Designing a minibinder against HxsD

The target is HxsD, a His-Xaa-Ser system protein from Gammaproteobacteria. The sequence used here may represent a single domain of it.

Target sequence: MESSQYVVDRRLYSDDVVARAAHRYTGKHKVELRIEGDTIVASFESPSLPEDIDASFARDLLDERLRAQVRAETAGLQEELLKAALAQAQPPVTPDVQV

The binding site is mostly helical and mixes charged side chains with hydrophobic ones, running into a loop near the end of the chain. Facing it is a 94-residue minibinder built from helices and strands.

Starting binder: SIDIEDVLDQVIDLLENNKGVDLSDEFEVESLVEDYLEENVEDEDPDILVDVDVEIARNKAGQPVVAILINLIPRDPSKLPEQLQLAIPIYPVQ

Computed backbone of the complex, before any changes:
Amino acid sequence: MESSQYVVDRRLYSDDVVARAAHRYTGKHKVELRIEGDTIVASFESPSLPEDIDASFARDLLDERLRAQVRAETAGLQEELLKAALAQAQPPVTPDVQV
Amino acid sequence: SIDIEDVLDQVIDLLENNKGVDLSDEFEVESLVEDYLEENVEDEDPDILVDVDVEIARNKAGQPVVAILINLIPRDPSKLPEQLQLAIPIYPVQ
Repeated sequence: MESSQYVVDRRLYSDDVVARAAHRYTGKHKVELRIEGDTIVASFESPSLPEDIDASFARDLLDERLRAQVRAETAGLQEELLKAALAQAQPPVTPDVQV
Repeated sequence: SIDIEDVLDQVIDLLENNKGVDLSDEFEVESLVEDYLEENVEDEDPDILVDVDVEIARNKAGQPVVAILINLIPRDPSKLPEQLQLAIPIYPVQ
């Protein structure tokens, strides 16, 4: 059984970002997140850990932070796109008679 | 590189060809689209990150719609993200 820990600085990554990044690993490894003051300690455990798991997780943290930033910056646009999509999804006025 | 118009067509084809998917299940739709775009966009272009958001809504006539928002996010900070939107009515197809 192999284990690895990765210490995440909570000033650089939100708790949600850390959780989303760690969730990508739950299918293959036992994953535990523990809050320790200004850090979150991510623990990975499985019979065989990839040698690059630290680098892989570090990349996933950055990717999830970028996703979160874009979601926050586009929240108003997302609402506008939903309104437009709902208008487009209305077929011409013909009753949808199933029986 | 991926043509944006092709991305929308590919997702439409994916959902049409996957008759077993429950379009009213936001998680199932999101996972299906995310997995497809990871394989066909992110794996093919390491400079693009994809983010997918799925929401079930109703149009003015009360008909259910699955709305799929796709963000194509360049890792190059000098480039702007591109947003793509699909809205698919959820009808019984018989």

Each candidate is a mutation of the parent, meaning the best design so far, and is compared with it. All structures and rankings here are computed, and none comes from a measurement.

1. What happens on mutating the binder's leucine 86 to threonine? This leucine sits in the third strand and has no consistent contact with the target. Prediction: the ranking is about level, and the parent stays. The binder shifts its pose, but threonine finds no steady partner either, which probably explains why the exchange matters little in this parent.

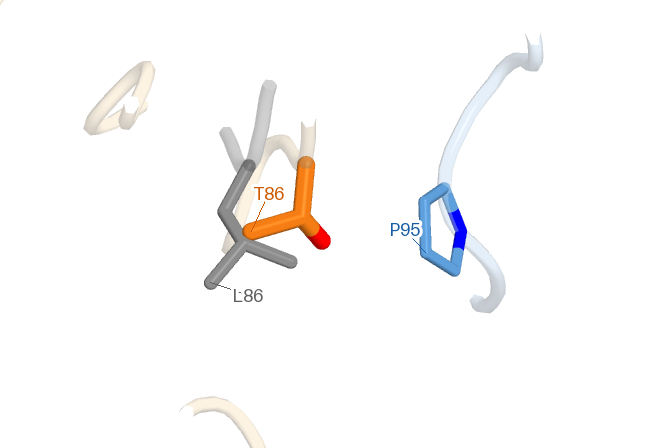
Binder leucine 86 to threonine near target Pro95, with the old side chain in gray, the new one in orange and the target residue in blue. Throughout, dashed lines are the polar contacts of just the one model drawn; some don't hold up in repeat predictions, and the text doesn't count them.

2. How does valine 50 to lysine fare? Val50, in the binder's first strand, hydrogen-bonds through its backbone to target Arg67. Prediction: a large loss. The candidate cannot be placed reliably on the target. Lysine has the same backbone atoms to offer, so the likely trouble is its side chain, which brings a positive charge near the arginine and supports a strand less well than valine.

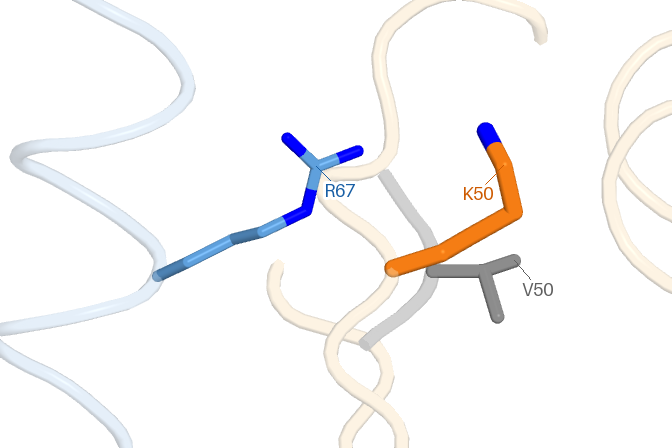
Valine 50 to lysine, overlaid on the parent's pose beside target Arg67.

3. What does isoleucine 73 to valine do? From the binder's second strand, Ile73 rests against target Leu66, Arg67 and Val70. Prediction: the candidate ranks far lower. No well-defined complex emerges. Valine is only one carbon smaller, which suggests that this patch depends on the full reach of isoleucine to fill it.

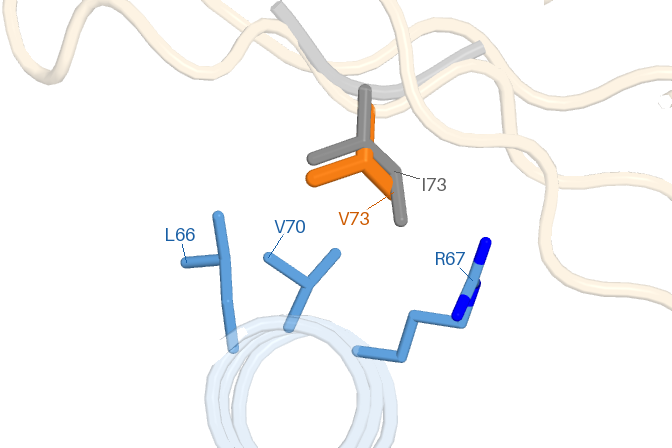
Isoleucine 73 to valine, with target Leu66, Arg67 and Val70.

4. What about asparagine 59 to leucine? The binder's Asn59, in the first strand, hydrogen-bonds to the backbone of target Ala89. Prediction: the modelled interface deteriorates. Leucine lies against target Leu86 and Gln90, but the pose moves and binder Val52 loses its backbone hydrogen bond to target Arg71. A leucine side chain cannot hydrogen-bond, and its new packing apparently fails to repay the polar contacts given up.

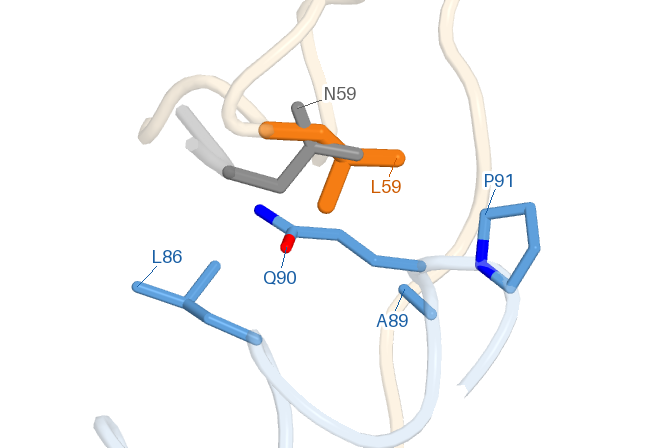
Asparagine 59 to leucine, with target Leu86, Ala89, Gln90 and Pro91.

5. What follows from mutating leucine 49 to arginine? Leu49 belongs to the binder's first strand and nestles against target Asp63, Leu66 and Arg67. Prediction: the candidate underperforms badly in silico. Its position on the target becomes uncertain. Although arginine could in principle pair with Asp63, it would also put a long, positive side chain beside Arg67, probably spoiling a hydrophobic fit.

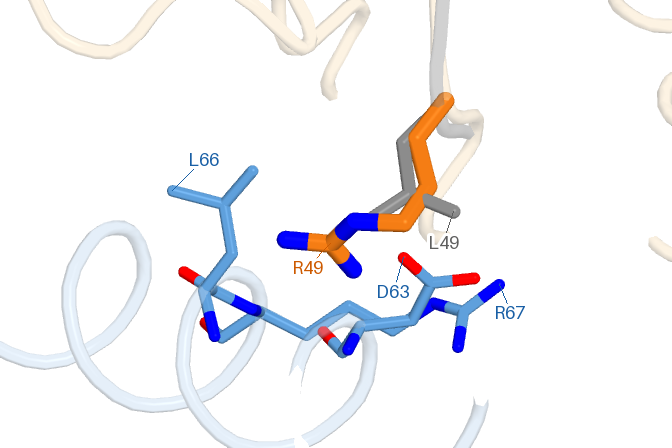
Leucine 49 to arginine, overlaid on the parent's pose with target Asp63, Leu66 and Arg67.

6. How does the design respond to alanine 87 to glycine? The binder's Ala87, in the third strand, only grazes target Ala85. Prediction: a gain, making this candidate the new parent. Glycine brushes target Ala85 and Ala89, and the pose shifts. Binder Leu69 moves from target Gln78 to Leu81, binder Gln85 picks up target Ala84, and binder Pro89 meets target Ala89. Since glycine itself touches so little, the benefit may come from letting its neighbours settle differently.

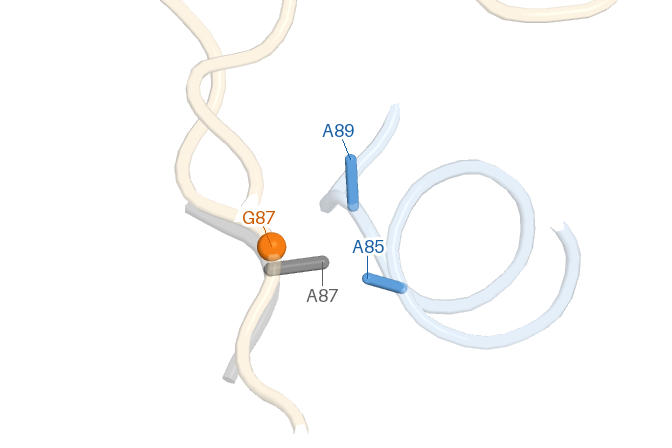
Alanine 87 to glycine, with target Ala85 and Ala89.

7. What is the effect of glutamate 55 to tyrosine? In the Gly87 parent, this first-strand glutamate leans on target Leu82. Prediction: essentially no change, so the mutation is not kept. Tyrosine touches the same leucine, and its ring seems to add little to what the carbon chain of glutamate already supplies.

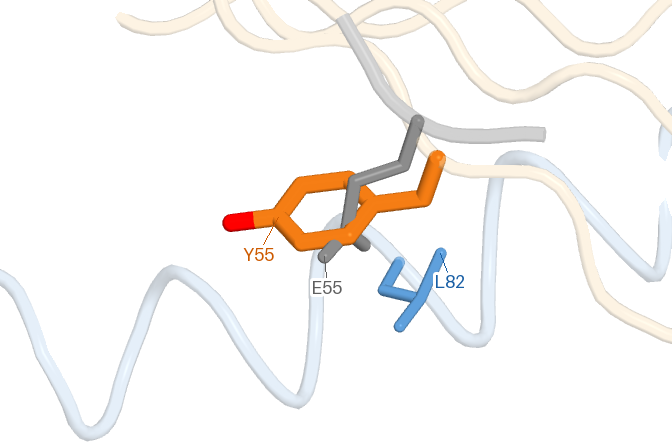
Glutamate 55 to tyrosine, beside target Leu82.

8. Where does leucine 49 to tyrosine rank? This puts an aromatic ring in place of the binder leucine that contacts target Asp63, Leu66 and Arg67. Prediction: far lower than the parent. There is no dependable pose from which to read contacts. Tyrosine is neutral, so charge cannot account for both this result and the arginine one. A poor match in size or shape could.

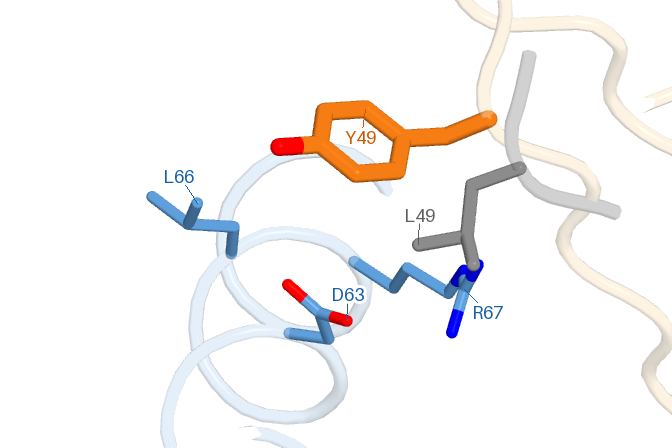
Leucine 49 to tyrosine, with target Asp63, Leu66 and Arg67.

9. What comes of glutamate 42 to aspartate? Glu42, on the binder's second helix, forms a salt bridge with target Arg67. Prediction: the ranking holds about steady, and the parent keeps its glutamate. The shorter aspartate has no lasting contact, but binder Glu34 and Glu38 both gain salt bridges to Arg67. These neighbouring acids appear to cover for the missing one.

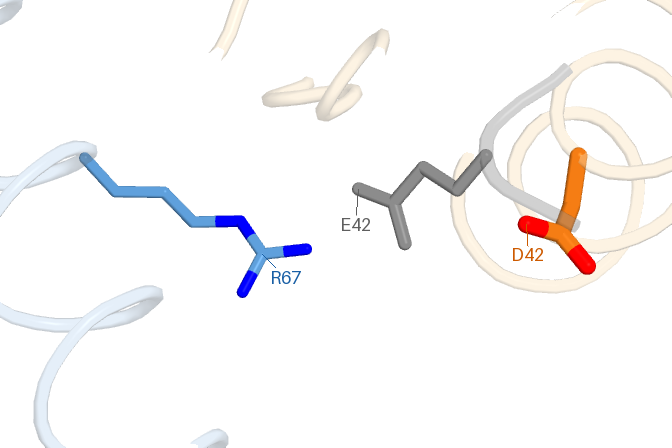
Glutamate 42 to aspartate, with target Arg67.

10. How does glutamine 85 to leucine compare? In the parent's third strand, Gln85 lies across target Leu81, Ala84 and Ala85. Prediction: it underperforms in silico. Leucine retains only Leu81. Binder Leu69 regains target Gln78, while binder Gln83 loses target Leu77. Even on a nonpolar patch, the longer reach of glutamine may count for more than extra hydrophobicity.

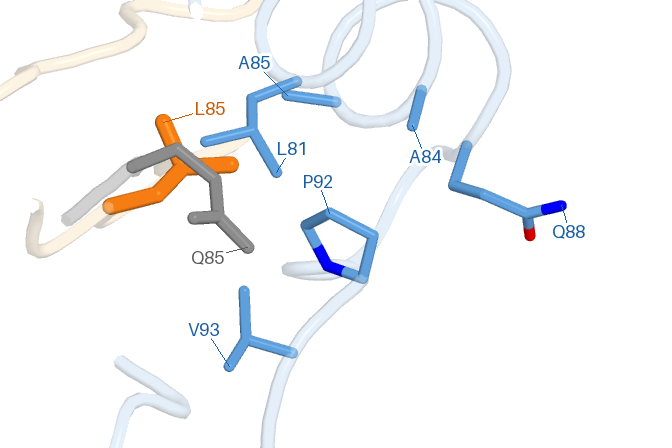
Glutamine 85 to leucine, with target residues including Leu81, Ala84 and Ala85.

11. What happens with leucine 49 to tryptophan? The largest side chain now takes the binder position next to target Asp63, Leu66 and Arg67. Prediction: the modelled interface deteriorates sharply. The binder has no convincing placement. Arginine, tyrosine and tryptophan differ in chemistry but are all bigger than leucine, so limited room is the simplest inference.

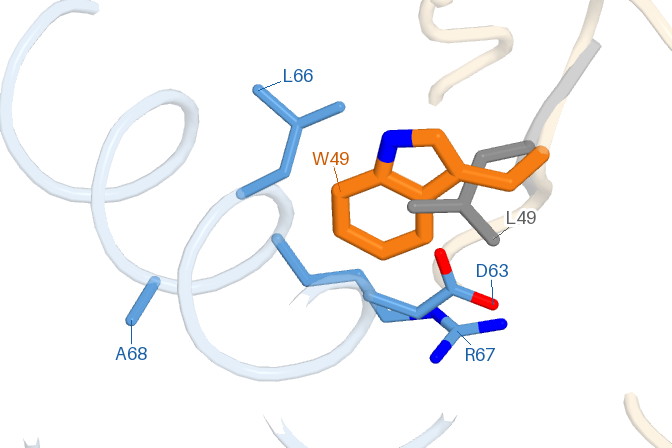
Leucine 49 to tryptophan, overlaid on the parent's pose with target Asp63, Leu66, Arg67 and Ala68.

12. And leucine 69 to tyrosine? Leu69 projects from the binder's second strand onto target Leu81 in this parent. Prediction: a large loss. The complex is too uncertain to assign new contacts. A rigid ring with a polar tip may be hard to fit between the strand and the target helix.

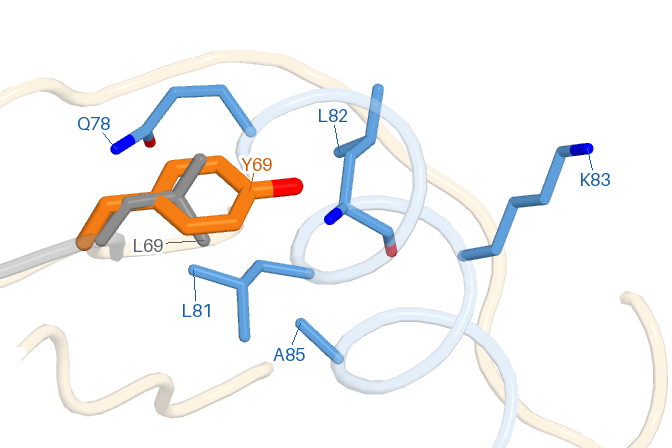
Leucine 69 to tyrosine, overlaid on the parent's pose with target Gln78, Leu81, Leu82, Lys83 and Ala85.

13. What does alanine 57 to tyrosine do? The methyl group of Ala57, in the binder's first strand, sits against target Leu86. Prediction: the candidate ranks lower. Tyrosine keeps that contact and also reaches target Leu82, so the contacts alone do not explain the drop.

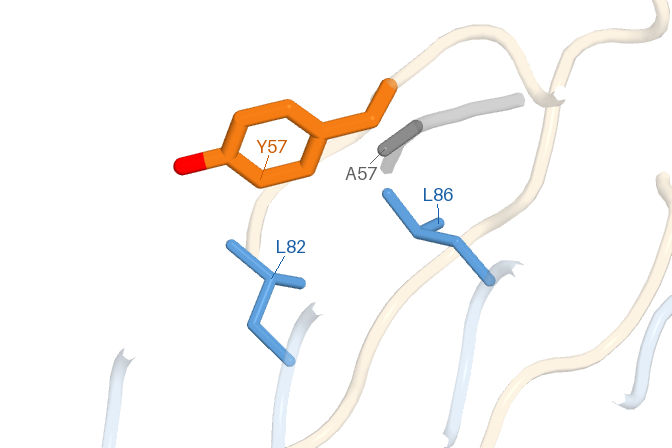
Alanine 57 to tyrosine, with target Leu82 and Leu86.

14. How about alanine 57 to isoleucine? This replaces the same binder methyl group, next to target Leu86, with a branched hydrocarbon. Prediction: the candidate underperforms by a wide margin in silico. Isoleucine still touches that leucine, but the pose moves. Binder Val65, Leu69 and Gln83 lose target Ala89, Leu81 and Leu77, respectively. Binder Ala67 gains target Leu82, while binder Glu55 ends up near the like-charged target Glu79. Together with tyrosine, this suggests that position 57 suits a small residue, and that branching close to the backbone is especially awkward.

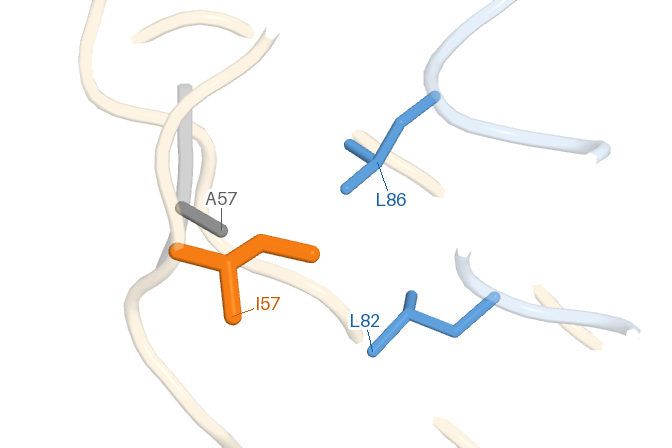
Alanine 57 to isoleucine, with target Leu82 and Leu86.

15. What follows from proline 89 to alanine? The binder's Pro89, in the third strand, contacts target Ala89. Prediction: the modelled interface improves, and this candidate becomes the parent, with Gly87 retained. The new alanine has no steady contact, but the pose shifts. Binder Lys60 now makes a backbone-to-backbone hydrogen bond with target Leu86 and rests against target Ala87. Binder Leu69 returns from target Leu81 to Gln78, and binder Val65 loses target Leu86 and Ala89. Proline restricts the backbone and lacks an amide hydrogen, so removing it may let the strand take a more favorable shape.

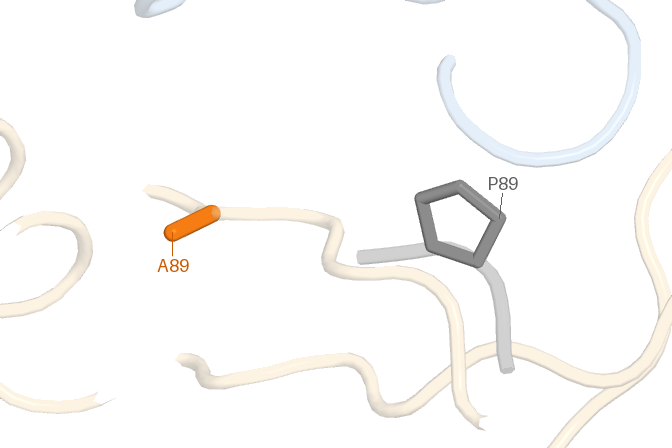
Proline 89 to alanine, with the earlier binder overlaid on the new pose and no target residue near enough to draw.

16. How does asparagine 71 to glutamine fare? Asn71, in the binder's second strand, touches target Val70. Prediction: about even, so the parent stands. The longer amide hydrogen-bonds to target Thr74, while binder Asp53 loses its salt bridge to target Arg71. The two changes may roughly cancel.

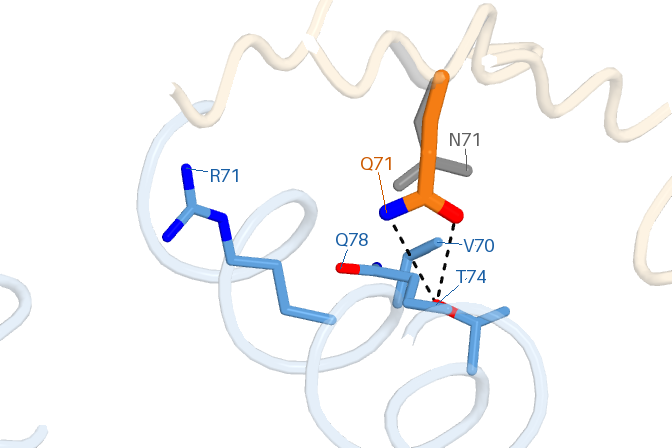
Asparagine 71 to glutamine, with target Val70, Arg71, Thr74 and Gln78.

The best design is candidate 15, which carries alanine 87 to glycine and proline 89 to alanine. It ranks far higher than the start, and its interface is predicted with confidence.

Final binder: SIDIEDVLDQVIDLLENNKGVDLSDEFEVESLVEDYLEENVEDEDPDILVDVDVEIARNKAGQPVVAILINLIPRDPSKLPEQLQLGIAIYPVQ

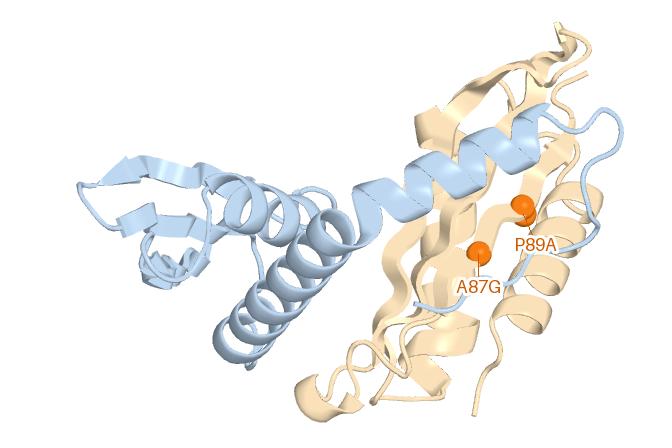
The final complex, with the target in pale blue, the binder in pale orange and the side chains that differ from the start as orange spheres.

So what does HxsD want from a binder? Around target Leu66, Arg67 and Val70, the predictions favor closely fitted aliphatic side chains, namely leucine at binder position 49 and isoleucine at 73. Further along the site, they prefer the binder's Leu69, its small Ala57, and its Asn59 and Gln85 to the replacements tried.

Complementary charges surround this packing in the final model. Binder Glu38 pairs with target Arg24, binder Glu42 with target Arg67, binder Asp51 and Asp53 with target Arg71, and binder Arg75 with target Asp63. Of these, only Glu42 is varied, and it tolerates shortening. The backbones of binder Val50, Val52 and Lys60 add hydrogen bonds.

In the third strand, the predictions favor glycine at 87 and alanine at 89, probably for their effect on the pose. In the final complex, binder Leu84 meets target Val70, and binder Leu86, Ile88 and Ile90 cover the target helix from Leu77 to Ala85. Binder Leu86 has no steady contact at the start, so its early tolerance of threonine may no longer hold.

The predictions disfavor extra bulk at binder positions 49, 57 and 69, a shorter side chain at 73, and a positive charge at 49 or 50, next to target Arg67.